# Minibinder design against a Lentisphaerota IS200-like protein

A binder at this site had to reconcile charged groups that favor water with greasy surfaces that favor burial. The target, a transposase IS200-like domain-containing protein from a Lentisphaerota bacterium, presented many arginines and histidines alongside exposed leucine, tryptophan and tyrosine side chains. All structures and binding changes described here were computed, and none was checked by measurement.

Target sequence: MESKSPRHPYRGHPAHPPPIERNGRPVIIHVTVTVRNRRPILANQESREALVCAWRTATYWLVGTYVVMPEHIHLFCAPGGDGLTSVRRWAGYWKRLAGNADGRLKGAFLEDCWDTQMRSAEHYPRKLEYVRQNPVRRGLVSSPEEWPYAGYLVPLRWS

Starting binder, 72 residues: QYTSEELMKELIASFEGISIEELREYSDTDEFIEDVLFEAEDVPIVDAEEFVEEFLEYLNKRFAEHDEEQAQ

Predicted complex (target, then binder):
């Protein structure tokens, strides 16, 4: 799946290994999923309900904190299944589930996702707070507690 | 130690396998720039803004290479 075209000067090896537990630390992944053409269709109760239902069903990865923005989603996840399903394949599955639950979401998301692994016990809480503040940075609310399209399903703890 | 070069490789890797068309949609937002800046500020990098500029140059080079291939 990874792109392999003319060699980029910063790329010496296949560069995105499967997320795995390192040195006994939990694996926590930040995932961003976006709507095609940045259509602002997600910030409503119906979309949130369809997504939460999909995440509760698609358990190869377990969703912790999530923030549903009008045109994209941030979430944090950790392994929940056999460890062989990639985040990108798992995201394809819950996108399909969400689209089956709410036809407005069918085919609405970009096919892939942007995923980055949390590096440390310090990085994860800072990134969580940064993501939680997203609706405030975008001028949608005055505090993150006011944003109704955020929450969490499974507590993801570093230590 | 975690270096700017190592962060650059990690960010490049985070887009591995995303088509150039979708990568443009992810990267053409103020939020994307802010996210990359956040990551640069979270590690010991002397000039996080210069790092972001370097990463954007990488992306623009990838876009230009793709566009040239499509013109063939």
């Amino acid at each position: 799946m990874e792109s392999k075209s003319p060699r980029h000067p910063y790329r010496g090896h296949p560069a995105h290994p499967p997320p795995i537990e390192r040195n006994g630390r939990p694996v926590i992944i930040h995932v961003t999923v976006t709507v095609r053409n940045r259509r602002p269709i997600l910030a409503n109760q119906e979309s949130r309900e369809a997504l939460v239902c999909a995440w509760r069903t698609a358990t190869y990865w377990l969703v912790g904190t999530y923030v549903v923005m009008p045109e994209h989603i941030h979430l944090f996840c950790a392994p929940g299944g056999d460890g062989l399903t990639s985040v990108r394949r798992w995201a394809g599955y819950w996108k399909r589930l969400a689209g089956n639950a709410d036809g407005r979401l069918k085919g609405a998301f970009l096919e892939d996702c942007w995923d980055t692994q949390m590096r440390s016990a310090e990085h994860y809480p800072r990134k969580l707070e940064y993501v939680r503040q997203n609706p405030v940075r975008r001028g949608l609310v005055s505090s993150p507690e006011e944003w109704p399209y955020a929450g969490y399903l499974v507590p993801l703890r570093w230590s | 130690q975690y270096t700017s070069e190592e962060l650059m490789k990690e960010l490049i890797a985070s887009f591995e396998g995303i088509s150039i068309e979708e990568l443009r949609e992810y990267s053409d937002t103020d939020e994307f720039i802010e996210d990359v800046l956040f990551e640069a500020e979270d590690v010991p990098i002397v000039d996080a803004e210069e790092f972001v500029e370097e990463f954007l140059e990488y992306l623009n080079k990838r876009f230009a290479e793709h566009d040239e291939e499509q013109a063939q």

Each step altered the current lead, initially the starting binder, and was compared with it. Changed residues belong to the binder, and the partners they touched belong to the target.

Step 1. Lys9→Glu in helix 1 was paired with Glu39→Ile in helix 3. Lys9 had no steady contact, while Glu39 formed salt bridges with Arg119 and Lys127 and a hydrogen bond to His123. Predicted affinity was far lower. No reliable pose emerged. Removing an acid from a basic patch was a plausible cause, though the two changes were not separated.

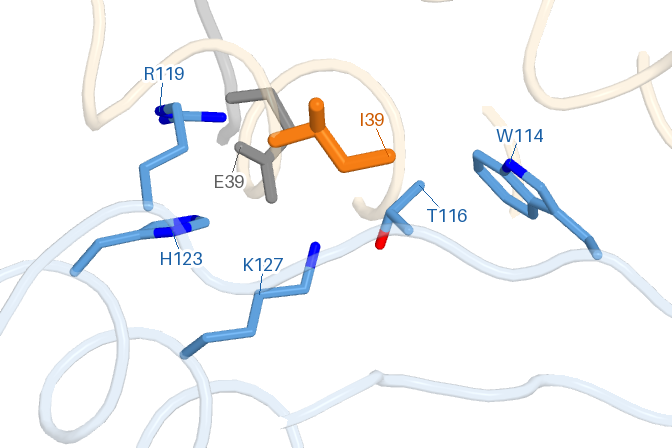
Glu39→Ile is laid onto the earlier design's pose near Arg119, His123 and Lys127, with the old side chain gray, the new one orange and target residues blue. These views use one predicted model apiece and draw its polar contacts as dashes; a bond that most other predictions lack is treated as absent in the text.

Step 2. Ser14→Glu in helix 1 came with Glu54→Gln in helix 4. Ser14 hydrogen-bonded to Trp114 and, through its backbone, to Arg88; Glu54 had no lasting partner. The modelled interaction stayed about the same. Glu14 bonded to Trp114 and Thr116 but lost Arg88, perhaps an even trade, and Gln54 also stayed clear of the target.

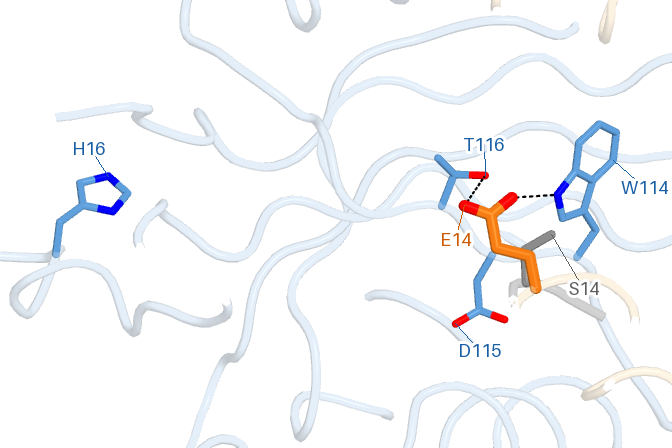
Ser14→Glu is shown beside Trp114 and Thr116.

Step 3. Glu31→Asp shortened a helix 3 residue that hydrogen-bonded to His72, His74 and Asn134, while Glu54→Asn altered the noncontacting position in helix 4. Predicted affinity hardly moved. Asp31 kept His72 and formed a salt bridge with Arg138, which may have offset the lost bonds. Asn54 found no steady partner.

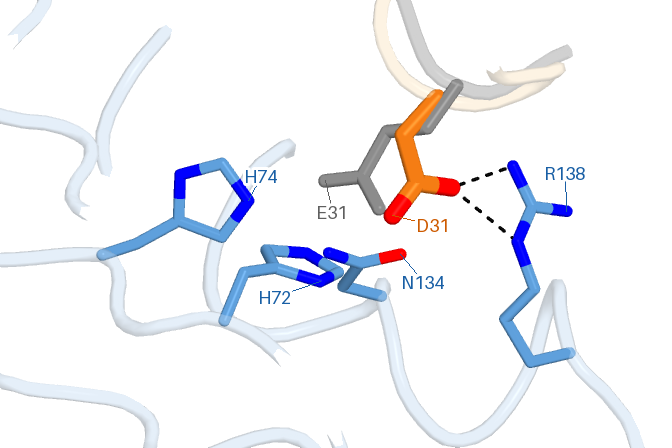
Glu31→Asp is shown among His72, His74, Asn134 and Arg138.

Step 4. Phe38→Met replaced a helix 3 ring that lay against Arg126, Lys127 and Tyr130. The variant was expected to be a much weaker binder. Met38 touched the same residues, but the binder's Asp35 lost its backbone bond to Tyr130 and Glu39 its bond to His123. In this design, the ring may have helped position those neighbors.

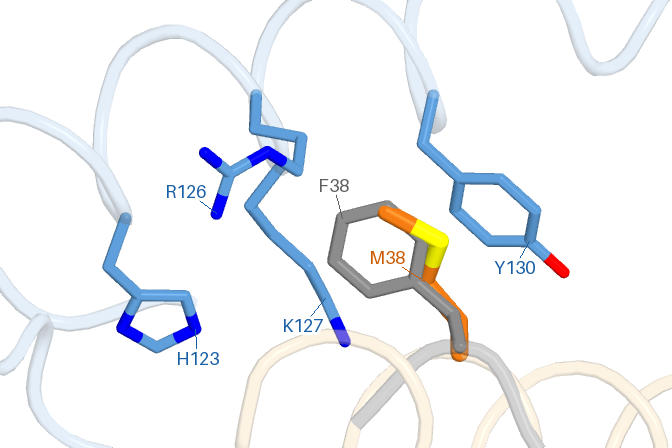
Phe38→Met is shown against Arg126, Lys127 and Tyr130.

Step 5. Glu31→Trp put a large aromatic group in place of the acid bonded to His72, His74 and Asn134. The modelled interface improved, and this design became the current lead. Trp31 retained a hydrogen bond to His72 while packing against it and the target's Thr32 and Trp114. The indole probably buried more of this strand surface while still offering a polar NH.

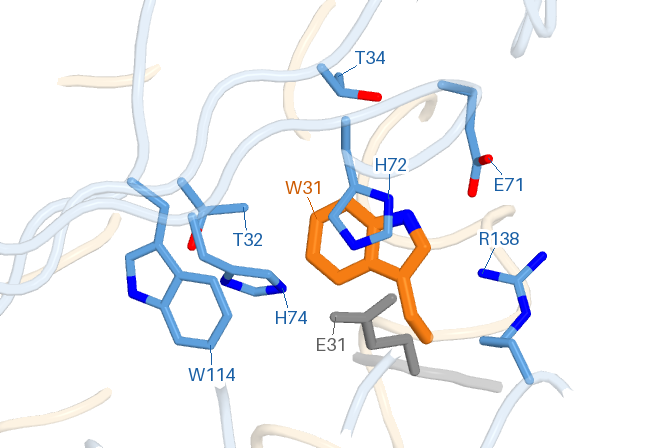
Glu31→Trp is shown with Thr32, His72 and Trp114.

Step 6. Glu22→Ala in helix 2 was combined with Glu34→Phe in helix 3. Glu22 rested on Leu110, Glu111 and Asp112, bonding to the backbone of both acids despite their like charge. Glu34 bonded to Tyr130 through its own backbone. The pair was predicted to diminish binding sharply. Ala22 only grazed Leu110 and Asp112, and Phe34 scarcely reached Tyr130, so either loss could have been responsible.

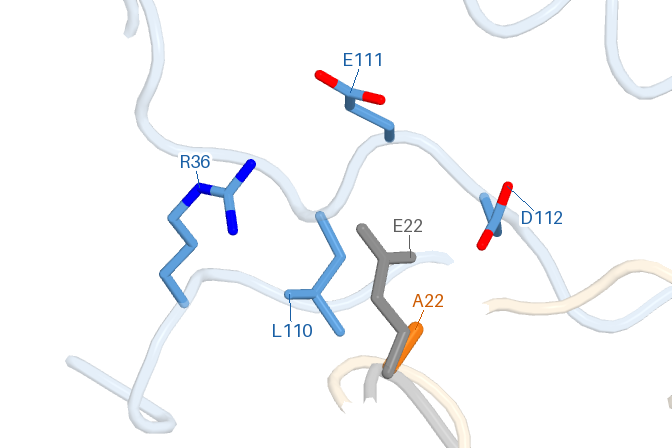
Glu22→Ala is shown near Leu110, Glu111 and Asp112.

Step 7. Glu25→His in helix 2 accompanied Glu34→Lys. Glu25 touched Leu110 and bonded to the backbone of Asn37, and Glu34 had its backbone bond to Tyr130. The modelled interaction became far weaker, with no dependable pose. Lysine near the target's Arg137 and Arg138 may have been repelled, but its effect could not be distinguished from that of His25.

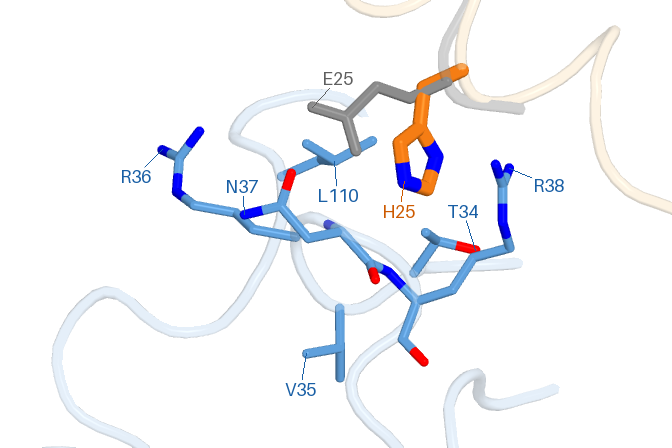
Glu25→His is shown near Asn37 and Leu110.

Step 8. Glu22→Asn removed the charge from the side chain lying along Leu110, Glu111 and Asp112. Predicted binding was essentially unchanged. Asn22 still packed on Leu110 and bonded to Asp112, although the binder's Tyr26 lost its hydrogen bonds to the target backbone. Relief of charge repulsion may have balanced those losses.

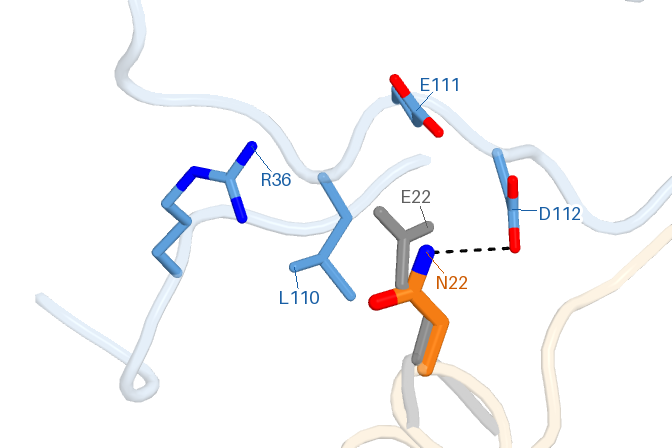
Glu22→Asn is shown beside Leu110, Glu111 and Asp112.

Step 9. Ser19→Lys changed a loop residue whose backbone bonded to Asp112. The modelled interface neither improved nor deteriorated appreciably. Lys19 kept that bond and added salt bridges to Glu111 and Asp112, but also approached Arg88. Attraction and repulsion possibly cancelled.

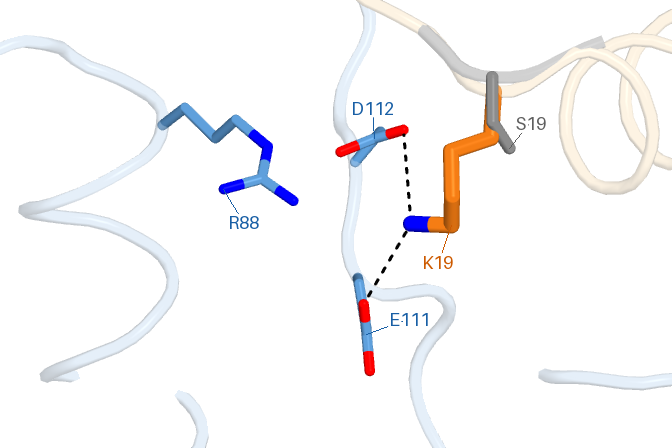
Ser19→Lys is shown with Arg88, Glu111 and Asp112.

Step 10. Phe32→Leu and Phe38→Leu replaced two helix 3 rings, the first resting on Trp114 and the second on Arg126, Lys127 and Tyr130. Predicted affinity fell steeply. Both leucines kept those partners, yet the binder's Trp31 lost its bond to His72 and Glu34 its backbone bond to Tyr130. Smaller, branched side chains may have seated the helix differently.

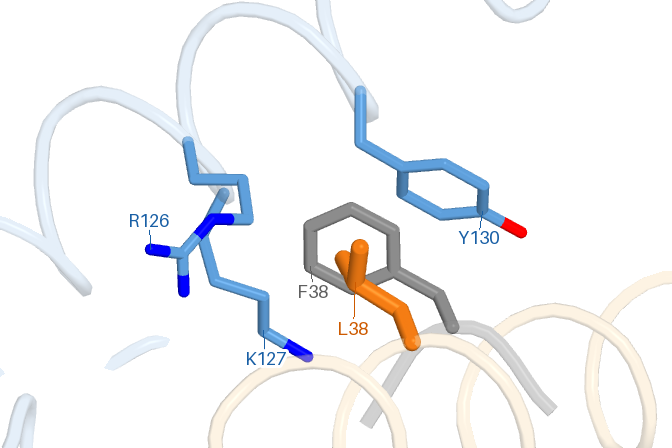
Phe38→Leu is shown with Arg126, Lys127 and Tyr130.

Step 11. Phe38→Leu was then made alone, at the contact with Arg126, Lys127 and Tyr130. This too was expected to be a far weaker binder. Leu38 reached the same partners, and the binder's Glu34 again exchanged its backbone bond to Tyr130 for a side-chain bond. This change was thus sufficient for a large predicted loss, perhaps because leucine fitted the surface poorly.

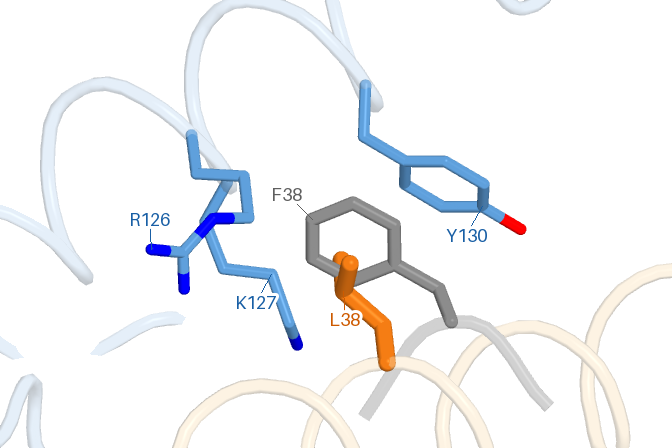
Phe38→Leu, as a single change, is shown against Arg126, Lys127 and Tyr130.

Step 12. Asp30→Trp enlarged a helix 3 residue that only brushed Arg138. The modelled interface deteriorated greatly. Trp30 made no better contact, while the adjacent Trp31 lost its packing on the target's Thr32 and its bond to His72. The added bulk probably disturbed its neighbor without burying anything useful.

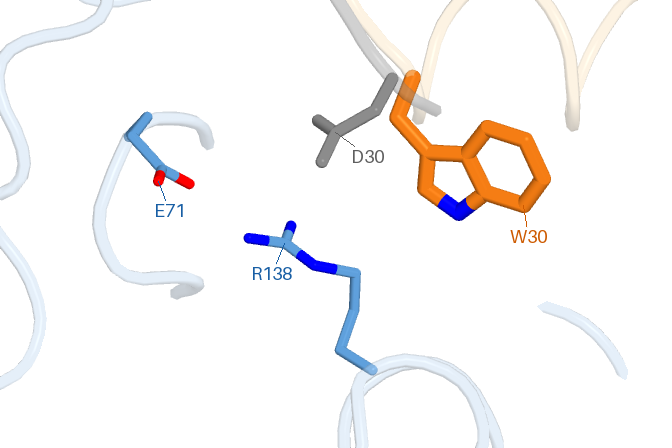
Asp30→Trp is shown near Glu71 and Arg138.

Step 13. Phe15→Met in helix 1 was made together with Tyr26→Met in helix 2. Phe15 lay on Trp114. Tyr26 packed against the target's Thr34, Leu110 and Cys113 and bonded to the backbones of Thr32 and Asp112. The pair was predicted to boost binding and was carried into the current lead, alongside Trp31. Met15 kept Trp114, and Met26 kept Leu110 and Cys113. The binder's Trp31 now reached the target's Thr34, while its Glu22 and Glu34 gained salt bridges to Arg36 and Arg137. Flexible methionines may have let the helices settle, though neither could be credited alone.

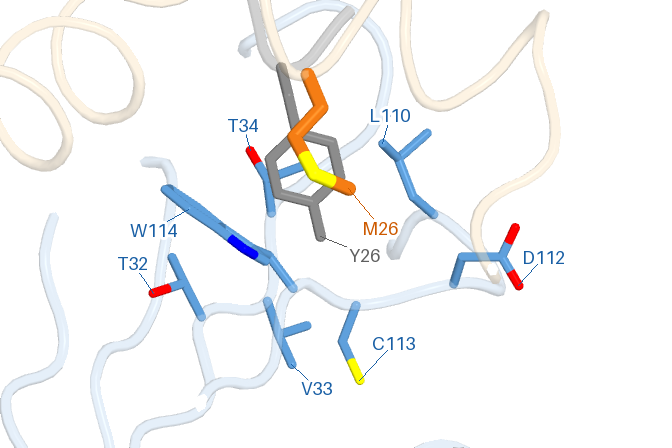
Tyr26→Met is shown with Thr32, Thr34, Leu110 and Cys113.

Step 14. Trp31→Asp removed the indole that covered the target's Thr32, Thr34, His72 and Trp114 and bonded to Thr34. Predicted affinity was about level, and the current lead kept Trp31. Asp31 touched His72 and formed a salt bridge with Arg138, despite lying near Glu71. In this methionine-containing design, the charge pair apparently compensated for lost packing.

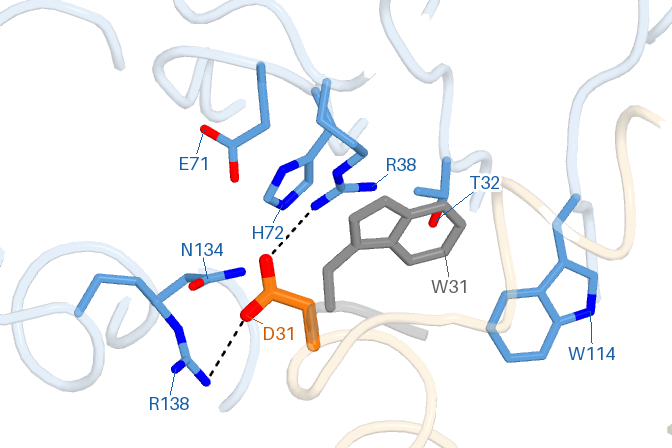
Trp31→Asp is shown among Glu71, His72 and Arg138.

Step 15. Glu22→Trp and Asp28→Arg removed two acids from helix 2. Glu22 paired with Arg36 and lay along Leu110, Glu111 and Asp112; Asp28 held the target's Arg38 through a salt bridge and a backbone bond. The modelled interaction got weaker. Trp22 packed widely, reaching Thr34, Cys113 and Trp114, but the binder's Met26 and Trp31 lost contacts there, and Arg28 faced the like-charged Arg38. Crowding, repulsion or both could have contributed.

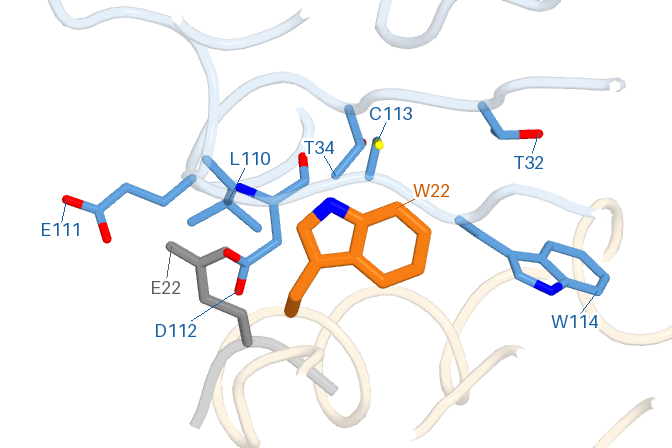
Glu22→Trp is shown with Thr34, Leu110, Asp112, Cys113 and Trp114.

Step 16. Phe38→Met was repeated in the current lead, where the ring still lay on Arg126, Lys127 and Tyr130. This time predicted binding held about steady. Met38 kept those partners, and the neighboring bonds lost in step 4 survived. The intervening changes may have made the interface more tolerant, although the contacts did not show how.

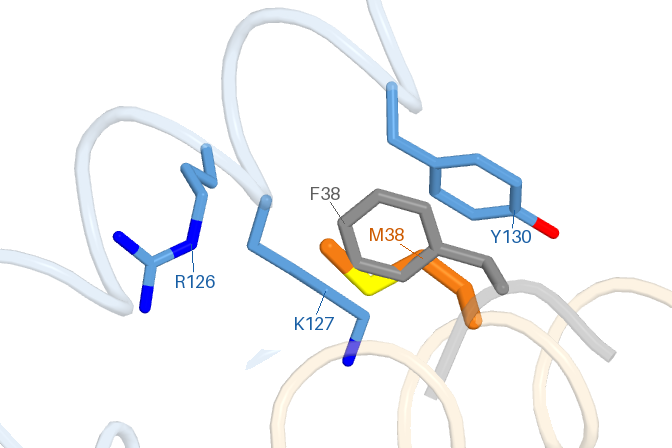
Phe38→Met is shown beside Arg126, Lys127 and Tyr130.

Step 17. Glu39→Gln neutralized the acid that paired with Arg119 and Lys127 and hydrogen-bonded to His123. Predicted affinity was lower. Gln39 made only glancing contact with these residues. Since the two side chains are similar in size, the missing charge was the likely cause, consistent with step 1.

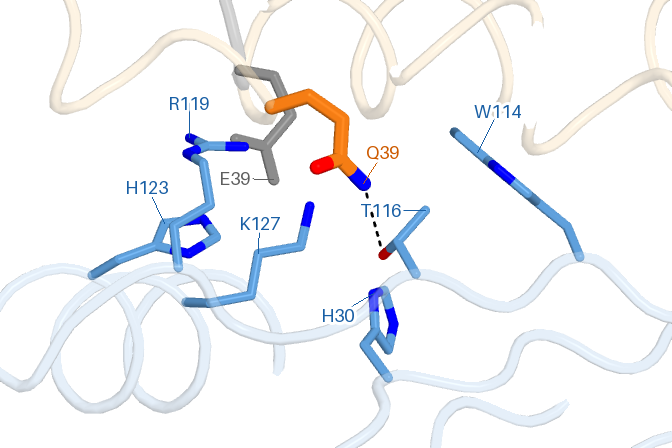
Glu39→Gln is shown near Arg119, His123 and Lys127.

The best design came from step 13 and carried Phe15→Met, Tyr26→Met and Glu31→Trp. It was expected to be a stronger binder than the start, and its interface was modelled with confidence.

Final binder: QYTSEELMKELIASMEGISIEELREMSDTDWFIEDVLFEAEDVPIVDAEEFVEEFLEYLNKRFAEHDEEQAQ

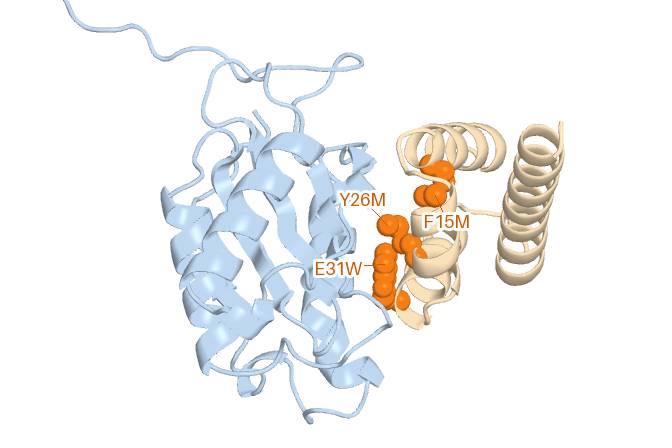
The whole final complex is shown with the target pale blue, the binder pale orange and side chains that differ from the start as orange spheres.

The predictions favored a binder with nonpolar packing around the target's Trp114 and acids facing its basic residues. Helix 3 carried much of the interface. Binder position 39 preferred glutamate opposite Arg119 and Lys127, with Glu34 and Asp42 supplying further salt bridges and Asp35 bonding to Tyr130. Phenylalanine was the dependable choice at 38, where leucine was disfavored and methionine was tolerated only in the later design. At 31, tryptophan outperformed glutamate, although aspartate later matched it. Methionines at 15 and 26 were favored as a pair, against the target's Trp114 and its Leu110 and Cys113, respectively. Position 22 accepted glutamate or asparagine.

The predictions argued against bulk at binder position 30 and against removing the charge at 39. Less certainly, because the evidence came from paired changes, they disfavored replacing the acids at 25, 28 and 34 or putting alanine or tryptophan at 22. New polar contacts at 14 and 19 brought no clear predicted gain.